# Design review: an antibody Fv against a DsrE/DsrF family protein

The binder covered a mostly helical surface of its target, an intracellular sulfur oxidation DsrE/DsrF family protein from Pseudomonadota. Nonpolar side chains and glutamines lined one helix, while a neighboring helix and a strand each presented an arginine.

Target sequence: MSENAVMRVVLHAPTPDALLRARNNAANLLREAPKAQIKIVVNAQAVVAALDSPHETLDAATWLCPNTLQRANRQTRDPLQVLPHGAILELAQLQQEGWLYVRA

Starting Fv: VH: QITLKESGPTLVKPTQTLTLTCTFSGFSFDNDEIYLSWIRQPPGKALEWLALIGRKSVSANNPSLKSRLTVTKDTSKNQVVLTMTNMDPVDTATYYCARVNEYWIIEYWGQGTLVTVSS VL: DIQMTQSPSSLSTSVGDRVTITCRASQGIDDELAWYQQKPGKAPKLLIYEASTLQSGVASRFSGSGSGTDFTFTISSLQPEDVATYFCQQYDVIPPTFGQGTKLEIK

In silico complex, binder last:
Amino acid sequence: MSENAVMRVVLHAPTPDALLRARNNAANLLREAPKAQIKIVVNAQAVVAALDSPHETLDAATWLCPNTLQRANRQTRDPLQVLPHGAILELAQLQQEGWLYVRA
Amino acid sequence: QITLKESGPTLVKPTQTLTLTCTFSGFSFDNDEIYLSWIRQPPGKALEWLALIGRKSVSANNPSLKSRLTVTKDTSKNQVVLTMTNMDPVDTATYYCARVNEYWIIEYWGQGTLVTVSS
Amino acid sequence: DIQMTQSPSSLSTSVGDRVTITCRASQGIDDELAWYQQKPGKAPKLLIYEASTLQSGVASRFSGSGSGTDFTFTISSLQPEDVATYFCQQYDVIPPTFGQGTKLEIK
Repeated sequence: MSENAVMRVVLHAPTPDALLRARNNAANLLREAPKAQIKIVVNAQAVVAALDSPHETLDAATWLCPNTLQRANRQTRDPLQVLPHGAILELAQLQQEGWLYVRA
Repeated sequence: QITLKESGPTLVKPTQTLTLTCTFSGFSFDNDEIYLSWIRQPPGKALEWLALIGRKSVSANNPSLKSRLTVTKDTSKNQVVLTMTNMDPVDTATYYCARVNEYWIIEYWGQGTLVTVSS
Repeated sequence: DIQMTQSPSSLSTSVGDRVTITCRASQGIDDELAWYQQKPGKAPKLLIYEASTLQSGVASRFSGSGSGTDFTFTISSLQPEDVATYFCQQYDVIPPTFGQGTKLEIK
């Protein structure tokens, strides 16, 4: 495992269309590299889209920006995850940690 | 009224450590929608972000410089401090601190401070 | 990283003239582009975000347009106080990146 680094990919989706692309990209990547670690980070208009359009297998890897969730006056739902801070800071930190950043 | 002001040395010798302080007023980091960024502009070149820091002192550095940069916050003094090690003449630039929103749009800038690195 | 190519690098024109500055992204950035103005000796100021949305308090002679890769900043009728350097910034892809700027002068 550590000798061959596991691929870590963060997919950034700020729009409903980007969320659709991120879900498709994540599914395709996991089919071809099943050991890959995936995060879908959702902010802006895509937060409400993620809440309203469940994804059976990828919701557990989907992280919502807490600021947008609060502004929309919406509660999260299982198994969606909520970031501990704003999306841009999380995305910058993940890149600093060596995650491959894909803007969907 | 939101203000930001950079302070620190204007001349640094190669290999020395630069410490810059951003003193701000008119806001606090009381939510996760407000960030402060350090940004620099070498003479005649494009601006380059250096660091981003948020409410809980959680920060991120530009990966190309991350081992050289440290950003800390002193909330009691409304200050954010940038420390940059092993300065080189290519690091000569105007250094800005800026308030940034959750989309990385820069809403308020400091006036900047020119730091020259030379023997 | 996304490269932002701004042109021209400098421009000299007359009061009352229409000014056009362009910014091109190395890949699509939707409308996530901001324009800044920096007058000599002053802090930069945000003028436009979302490619075309005017920041509150900014004069209506300033405008922006474009999407995808090609963006335009326009001053409809140049005023003496508009002497400044103008630069664009993309915020679609992290990290944000900037154009090198256009220095605007009056003949």

All structures and outcomes here were computed, and none was measured in a laboratory. Numbering is sequential along each chain and follows no antibody scheme.

In the starting model, heavy Y35, L52 and W104 and light I94 gathered around the nonpolar patch of target I88, L89, L91 and A92. The CDR-H2 backbone hydrogen-bonded to target Q93 and Q96. Acidic heavy-chain residues met target R71, and acidic light-chain residues met target R103.

## 1. Heavy S59Y

Placed in the starting design, heavy S59Y seemed highly unfavorable to predicted binding. This CDR-H2 serine had formed a backbone hydrogen bond to target Q93. Tyrosine could in principle keep that bond, but the variant had no reliable pose, so the cause remained unclear.

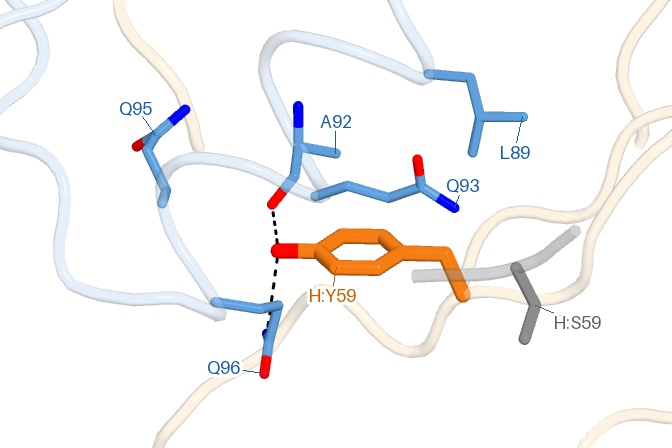
Heavy S59Y near target A92, Q93 and Q96, with the old side chain gray, the new one orange and target residues blue. Throughout, dashed lines are the polar contacts of just the one model drawn; the description keeps to bonds found in a majority of the models.

## 2. Heavy G54K+Y103W

With heavy G54K+Y103W in place, the Fv was predicted to bind far worse than the start. Heavy G54 had only grazed target L89, as heavy Y103 had target A44, R71 and I88. The variant could not be placed with confidence. Added bulk at either site may have been responsible.

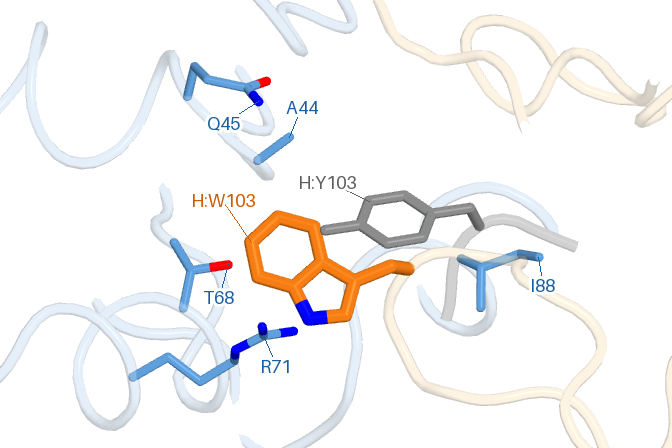
Heavy Y103W beside target A44, R71 and I88.

## 3. Heavy N61Q

Heavy N61Q probably left the modelled Fv binding much less tightly. The asparagine had made a backbone hydrogen bond to target Q96. Glutamine carries the same amide one carbon farther out, which suggested sensitivity to length, although no dependable pose was available to confirm it.

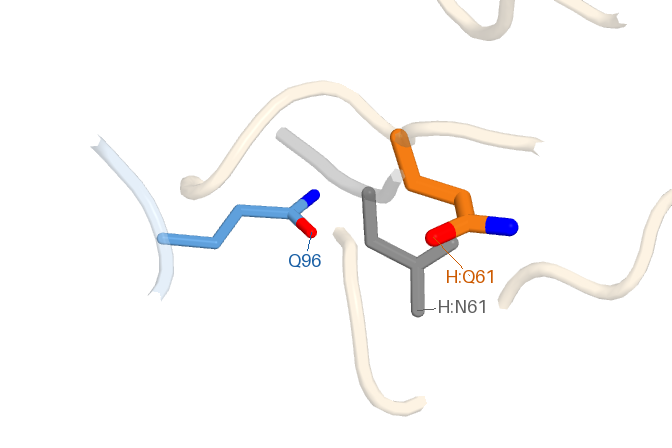
Heavy N61Q next to target Q96.

## 4. Heavy E102D

When the Fv took on heavy E102D, its predicted engagement was greatly enhanced. The shorter CDR-H3 acid kept the salt bridge to target R71, and also hydrogen-bonded to and rested against target N67. Drawing the carboxylate inward apparently let it serve both residues. Light E32 lost its salt bridge to target R103, yet this variant became the running best.

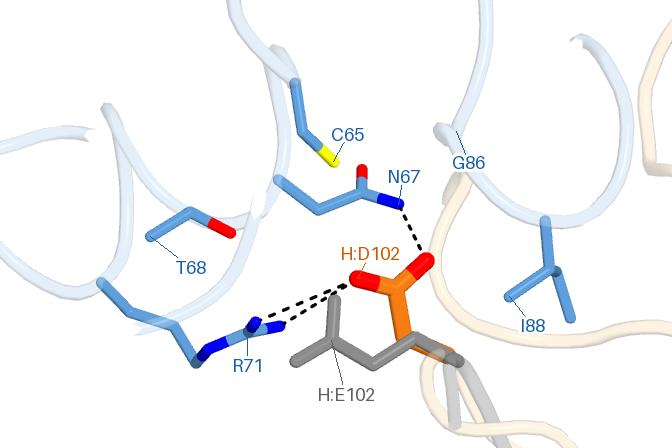
Heavy E102D among target N67, T68, R71 and I88.

## 5. Heavy L52Y+N61L

In the running best, heavy L52Y+N61L appeared very damaging to predicted binding. Heavy L52 had lain against target I88 and L89, and heavy N61 had made the backbone bond to target Q96. No trustworthy pose emerged. Crowding by tyrosine and the loss of a polar side chain were both possible causes.

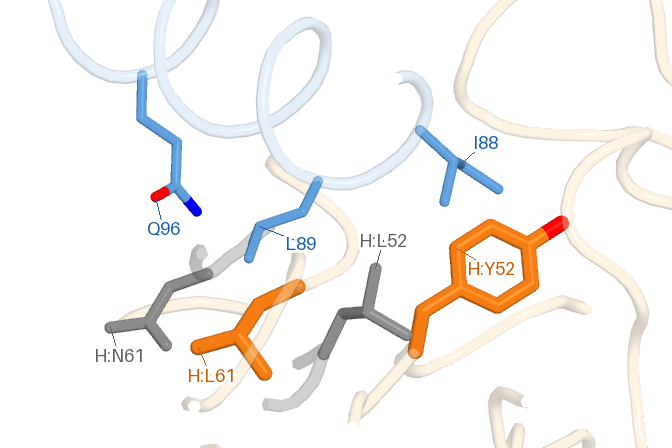
Heavy L52Y+N61L with target I88, L89 and Q96.

## 6. Heavy A60N

Carrying heavy A60N, the Fv was expected to bind far worse. Alanine had fitted against target A92 and Q93, where the helix may leave little room for a larger, polar group. The variant's placement was too uncertain to show this.

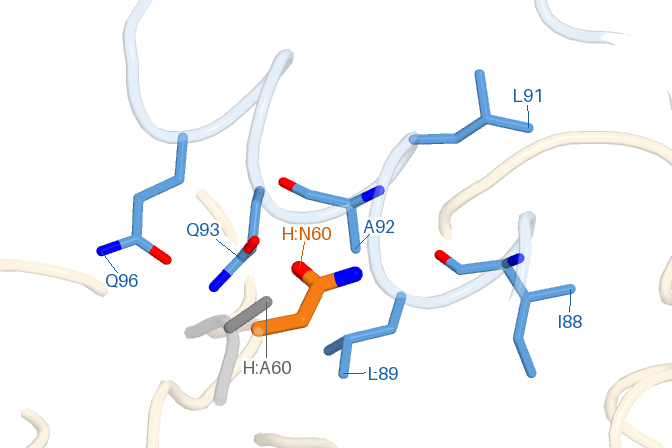
Heavy A60N, laid onto the earlier design's pose, near target A92 and Q93.

## 7. Light I94F

Light I94F probably made binding much weaker in the model. This CDR-L3 isoleucine had touched target I88 and L91 and formed backbone hydrogen bonds to target Q95 and Y101. The variant lacked a convincing pose, perhaps because a rigid ring could not fit where the branched side chain had.

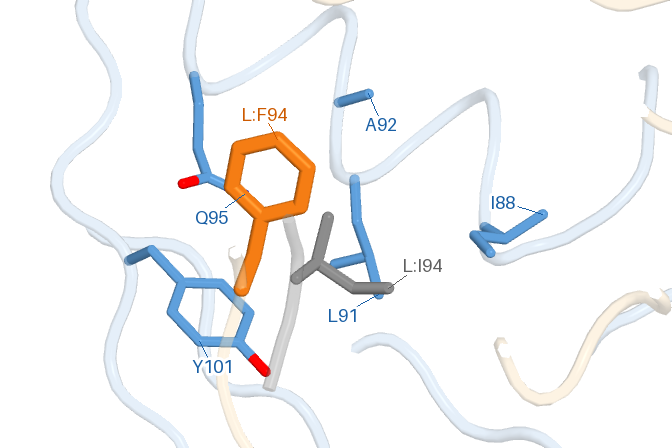
Light I94F among target I88, L91, Q95 and Y101.

## 8. Heavy Y35F

Once heavy Y35F was introduced, computed engagement was severely impaired. The ring still covered target I88 and L89, but the tyrosine's hydrogen bond to the backbone of target G86 disappeared, pointing to a role for the hydroxyl. A new bond from heavy K56 to the backbone of target P84 did not compensate.

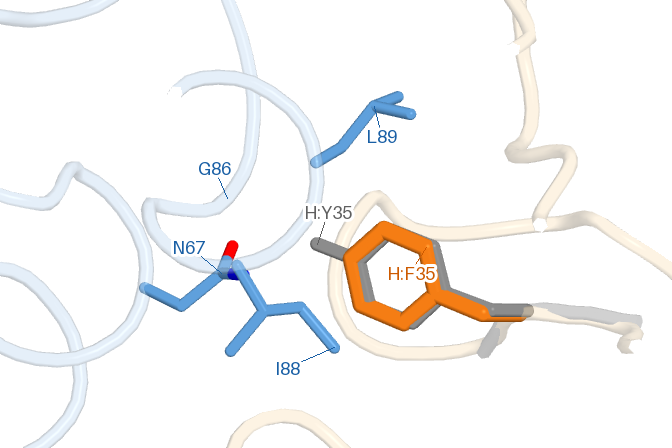
Heavy Y35F beside target G86, I88 and L89.

## 9. Heavy D32P

Heavy D32P seemed favorable to predicted binding and was carried forward. The backbone hydrogen bond to target N67 persisted, so the contacts did not explain the gain. Proline may have steadied CDR-H1 in a suitable shape.

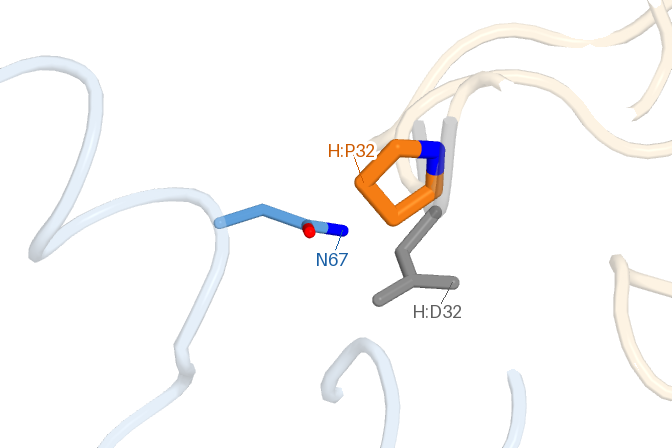
Heavy D32P next to target N67.

## 10. Light D30R+V93S

With light D30R+V93S in place, the modelled Fv plausibly bound better, and both substitutions joined the running best. Light R30 reached target T15, but exchanged a salt bridge to target R103 for a nearby like charge. Light S93 only brushed target Y101 and R103, against which valine had packed. The new contact may have outweighed these apparent costs, but neither substitution was tested alone.

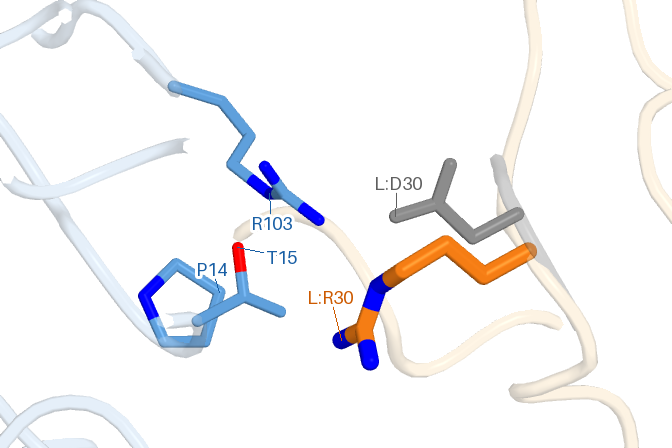
Light D30R near target P14, T15 and R103.

## 11. Heavy Y35F+Y103G

Heavy Y35F+Y103G was predicted to leave the Fv binding far less tightly. In the running best, heavy Y35 now hydrogen-bonded to target N67, and heavy Y103 to target R71. The variant lost both hydroxyls and had no reliable pose. Since heavy Y35F had been harmful alone, the glycine's share was unknown.

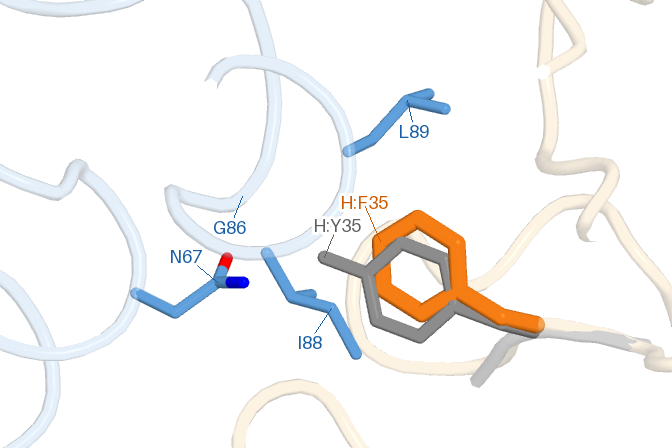
Heavy Y35F with target N67, G86, I88 and L89.

## 12. Heavy D102H + light D92V

When the Fv took on heavy D102H + light D92V, its expected engagement fell sharply. Heavy D102 had held target N67 and R71, while light D92 had paired with target R103. Removing an acid opposite each arginine was a likely cause, though the resulting complex was too uncertain to interpret.

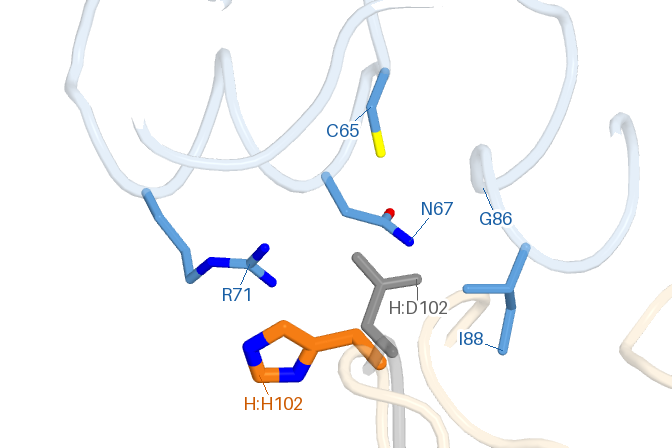
Heavy D102H, laid onto the earlier design's pose, near target N67 and R71.

## 13. Light D92Q

Light D92Q appeared strongly unfavorable to computed binding. Glutamine lay against target R103 and made a backbone hydrogen bond to it, but could not keep the salt bridge. Light E32 regained its own bridge to that arginine, while heavy V58 lost contact with target H85 and light R30 with target T15. The charge at light 92 therefore seemed hard to replace.

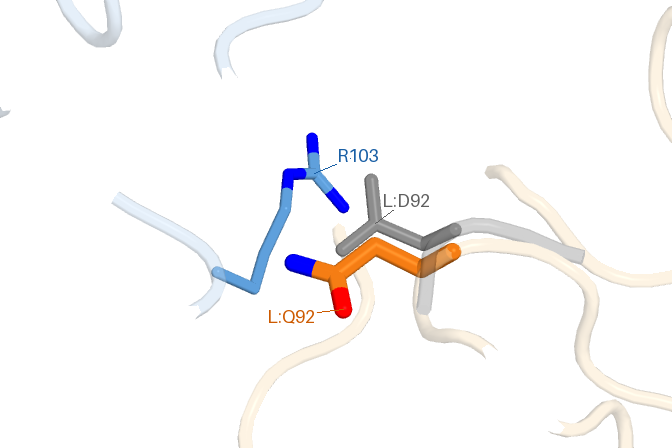
Light D92Q beside target R103.

## 14. Heavy N101D+D102E

With heavy N101D+D102E, the Fv was predicted to bind worse. Heavy 101 stayed marginal to target I88. The restored glutamate kept the bonds to target N67 and R71 but no longer packed against the asparagine. Heavy E33 also lost its packing against target R71, and heavy Y35 its bond to target N67. This fitted a preference for the shorter acid, although heavy N101D may have contributed.

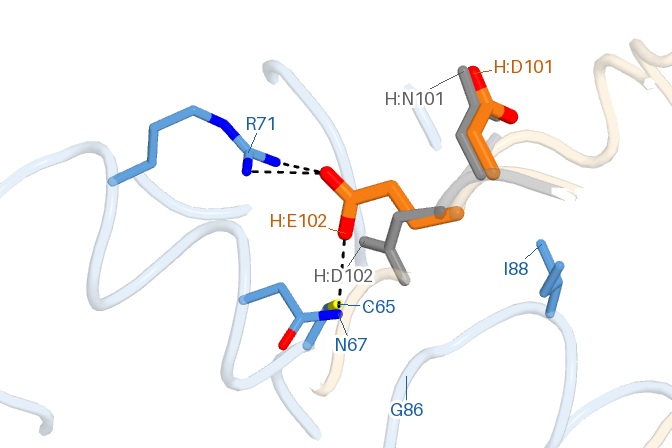
Heavy N101D+D102E with target N67, R71 and I88.

## 15. Heavy G54N+V58A

Heavy G54N+V58A probably tightened modelled binding, and the pair was kept. Heavy N54 settled against target L89, which glycine had scarcely reached, while heavy A58 gave up most of valine's contact with target H85 and L89. Packing thus shifted within CDR-H2, but neither substitution could be credited separately.

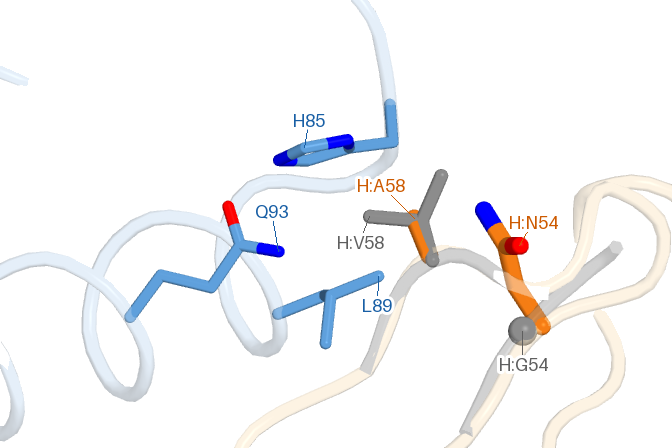
Heavy G54N+V58A near target H85, L89 and Q93.

## 16. Heavy S59Q+A60S

Adding heavy S59Q+A60S greatly impaired predicted engagement. Heavy Q59 retained the backbone bond to target Q93. Heavy S60 still touched target A92 and gained a hydrogen bond to target Q96, but lost alanine's packing against target Q93. That loss may have mattered, although both positions had also fared poorly when changed singly.

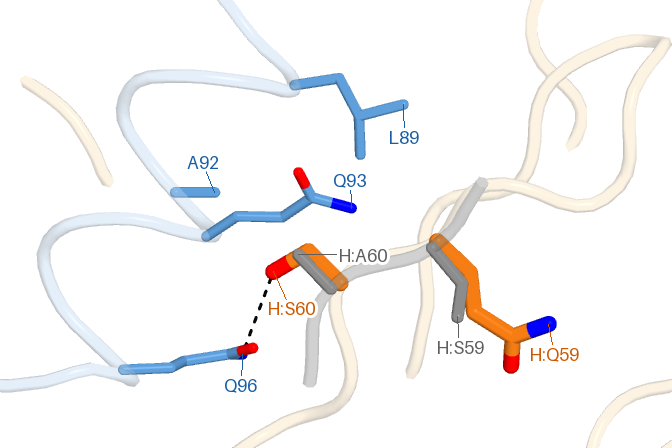
Heavy S59Q+A60S beside target A92, Q93 and Q96.

## The best design and what the target favored

Variant 15 was the best overall, with a confidently modelled interface and far better predicted binding than the start. It carried heavy D32P+G54N+V58A+E102D and light D30R+V93S.

Final Fv: VH: QITLKESGPTLVKPTQTLTLTCTFSGFSFDNPEIYLSWIRQPPGKALEWLALINRKSASANNPSLKSRLTVTKDTSKNQVVLTMTNMDPVDTATYYCARVNDYWIIEYWGQGTLVTVSS VL: DIQMTQSPSSLSTSVGDRVTITCRASQGIRDELAWYQQKPGKAPKLLIYEASTLQSGVASRFSGSGSGTDFTFTISSLQPEDVATYFCQQYDSIPPTFGQGTKLEIK

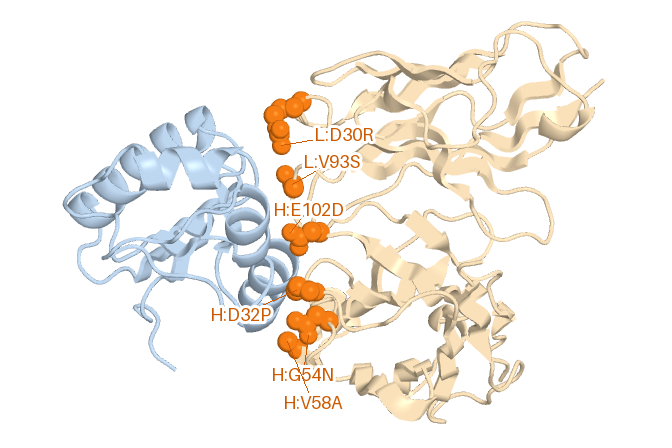
The final complex, with the target pale blue, the binder pale orange and side chains that differ from the start as orange spheres.

The predictions favored a nonpolar center, with heavy Y35, L52 and W104 and light I94 covering target I88, L89, L91 and A92. Tyrosine was preferred to phenylalanine at heavy 35, although its hydrogen bond varied between models and was absent from the final one. On the flanks, they favored aspartate at heavy 102, facing target N67 and R71, and at light 92, facing target R103. Not every acid was needed: proline did better at heavy 32, and light D30R+V93S helped as a pair. Heavy G54N+V58A was likewise supported only in combination.

Along target A92, Q93 and Q96, the predictions favored keeping the compact heavy S59, A60 and N61. They argued against enlarging those residues, placing phenylalanine at light 94, removing the hydroxyl at heavy 35, lengthening the acid at heavy 102 or neutralizing light 92.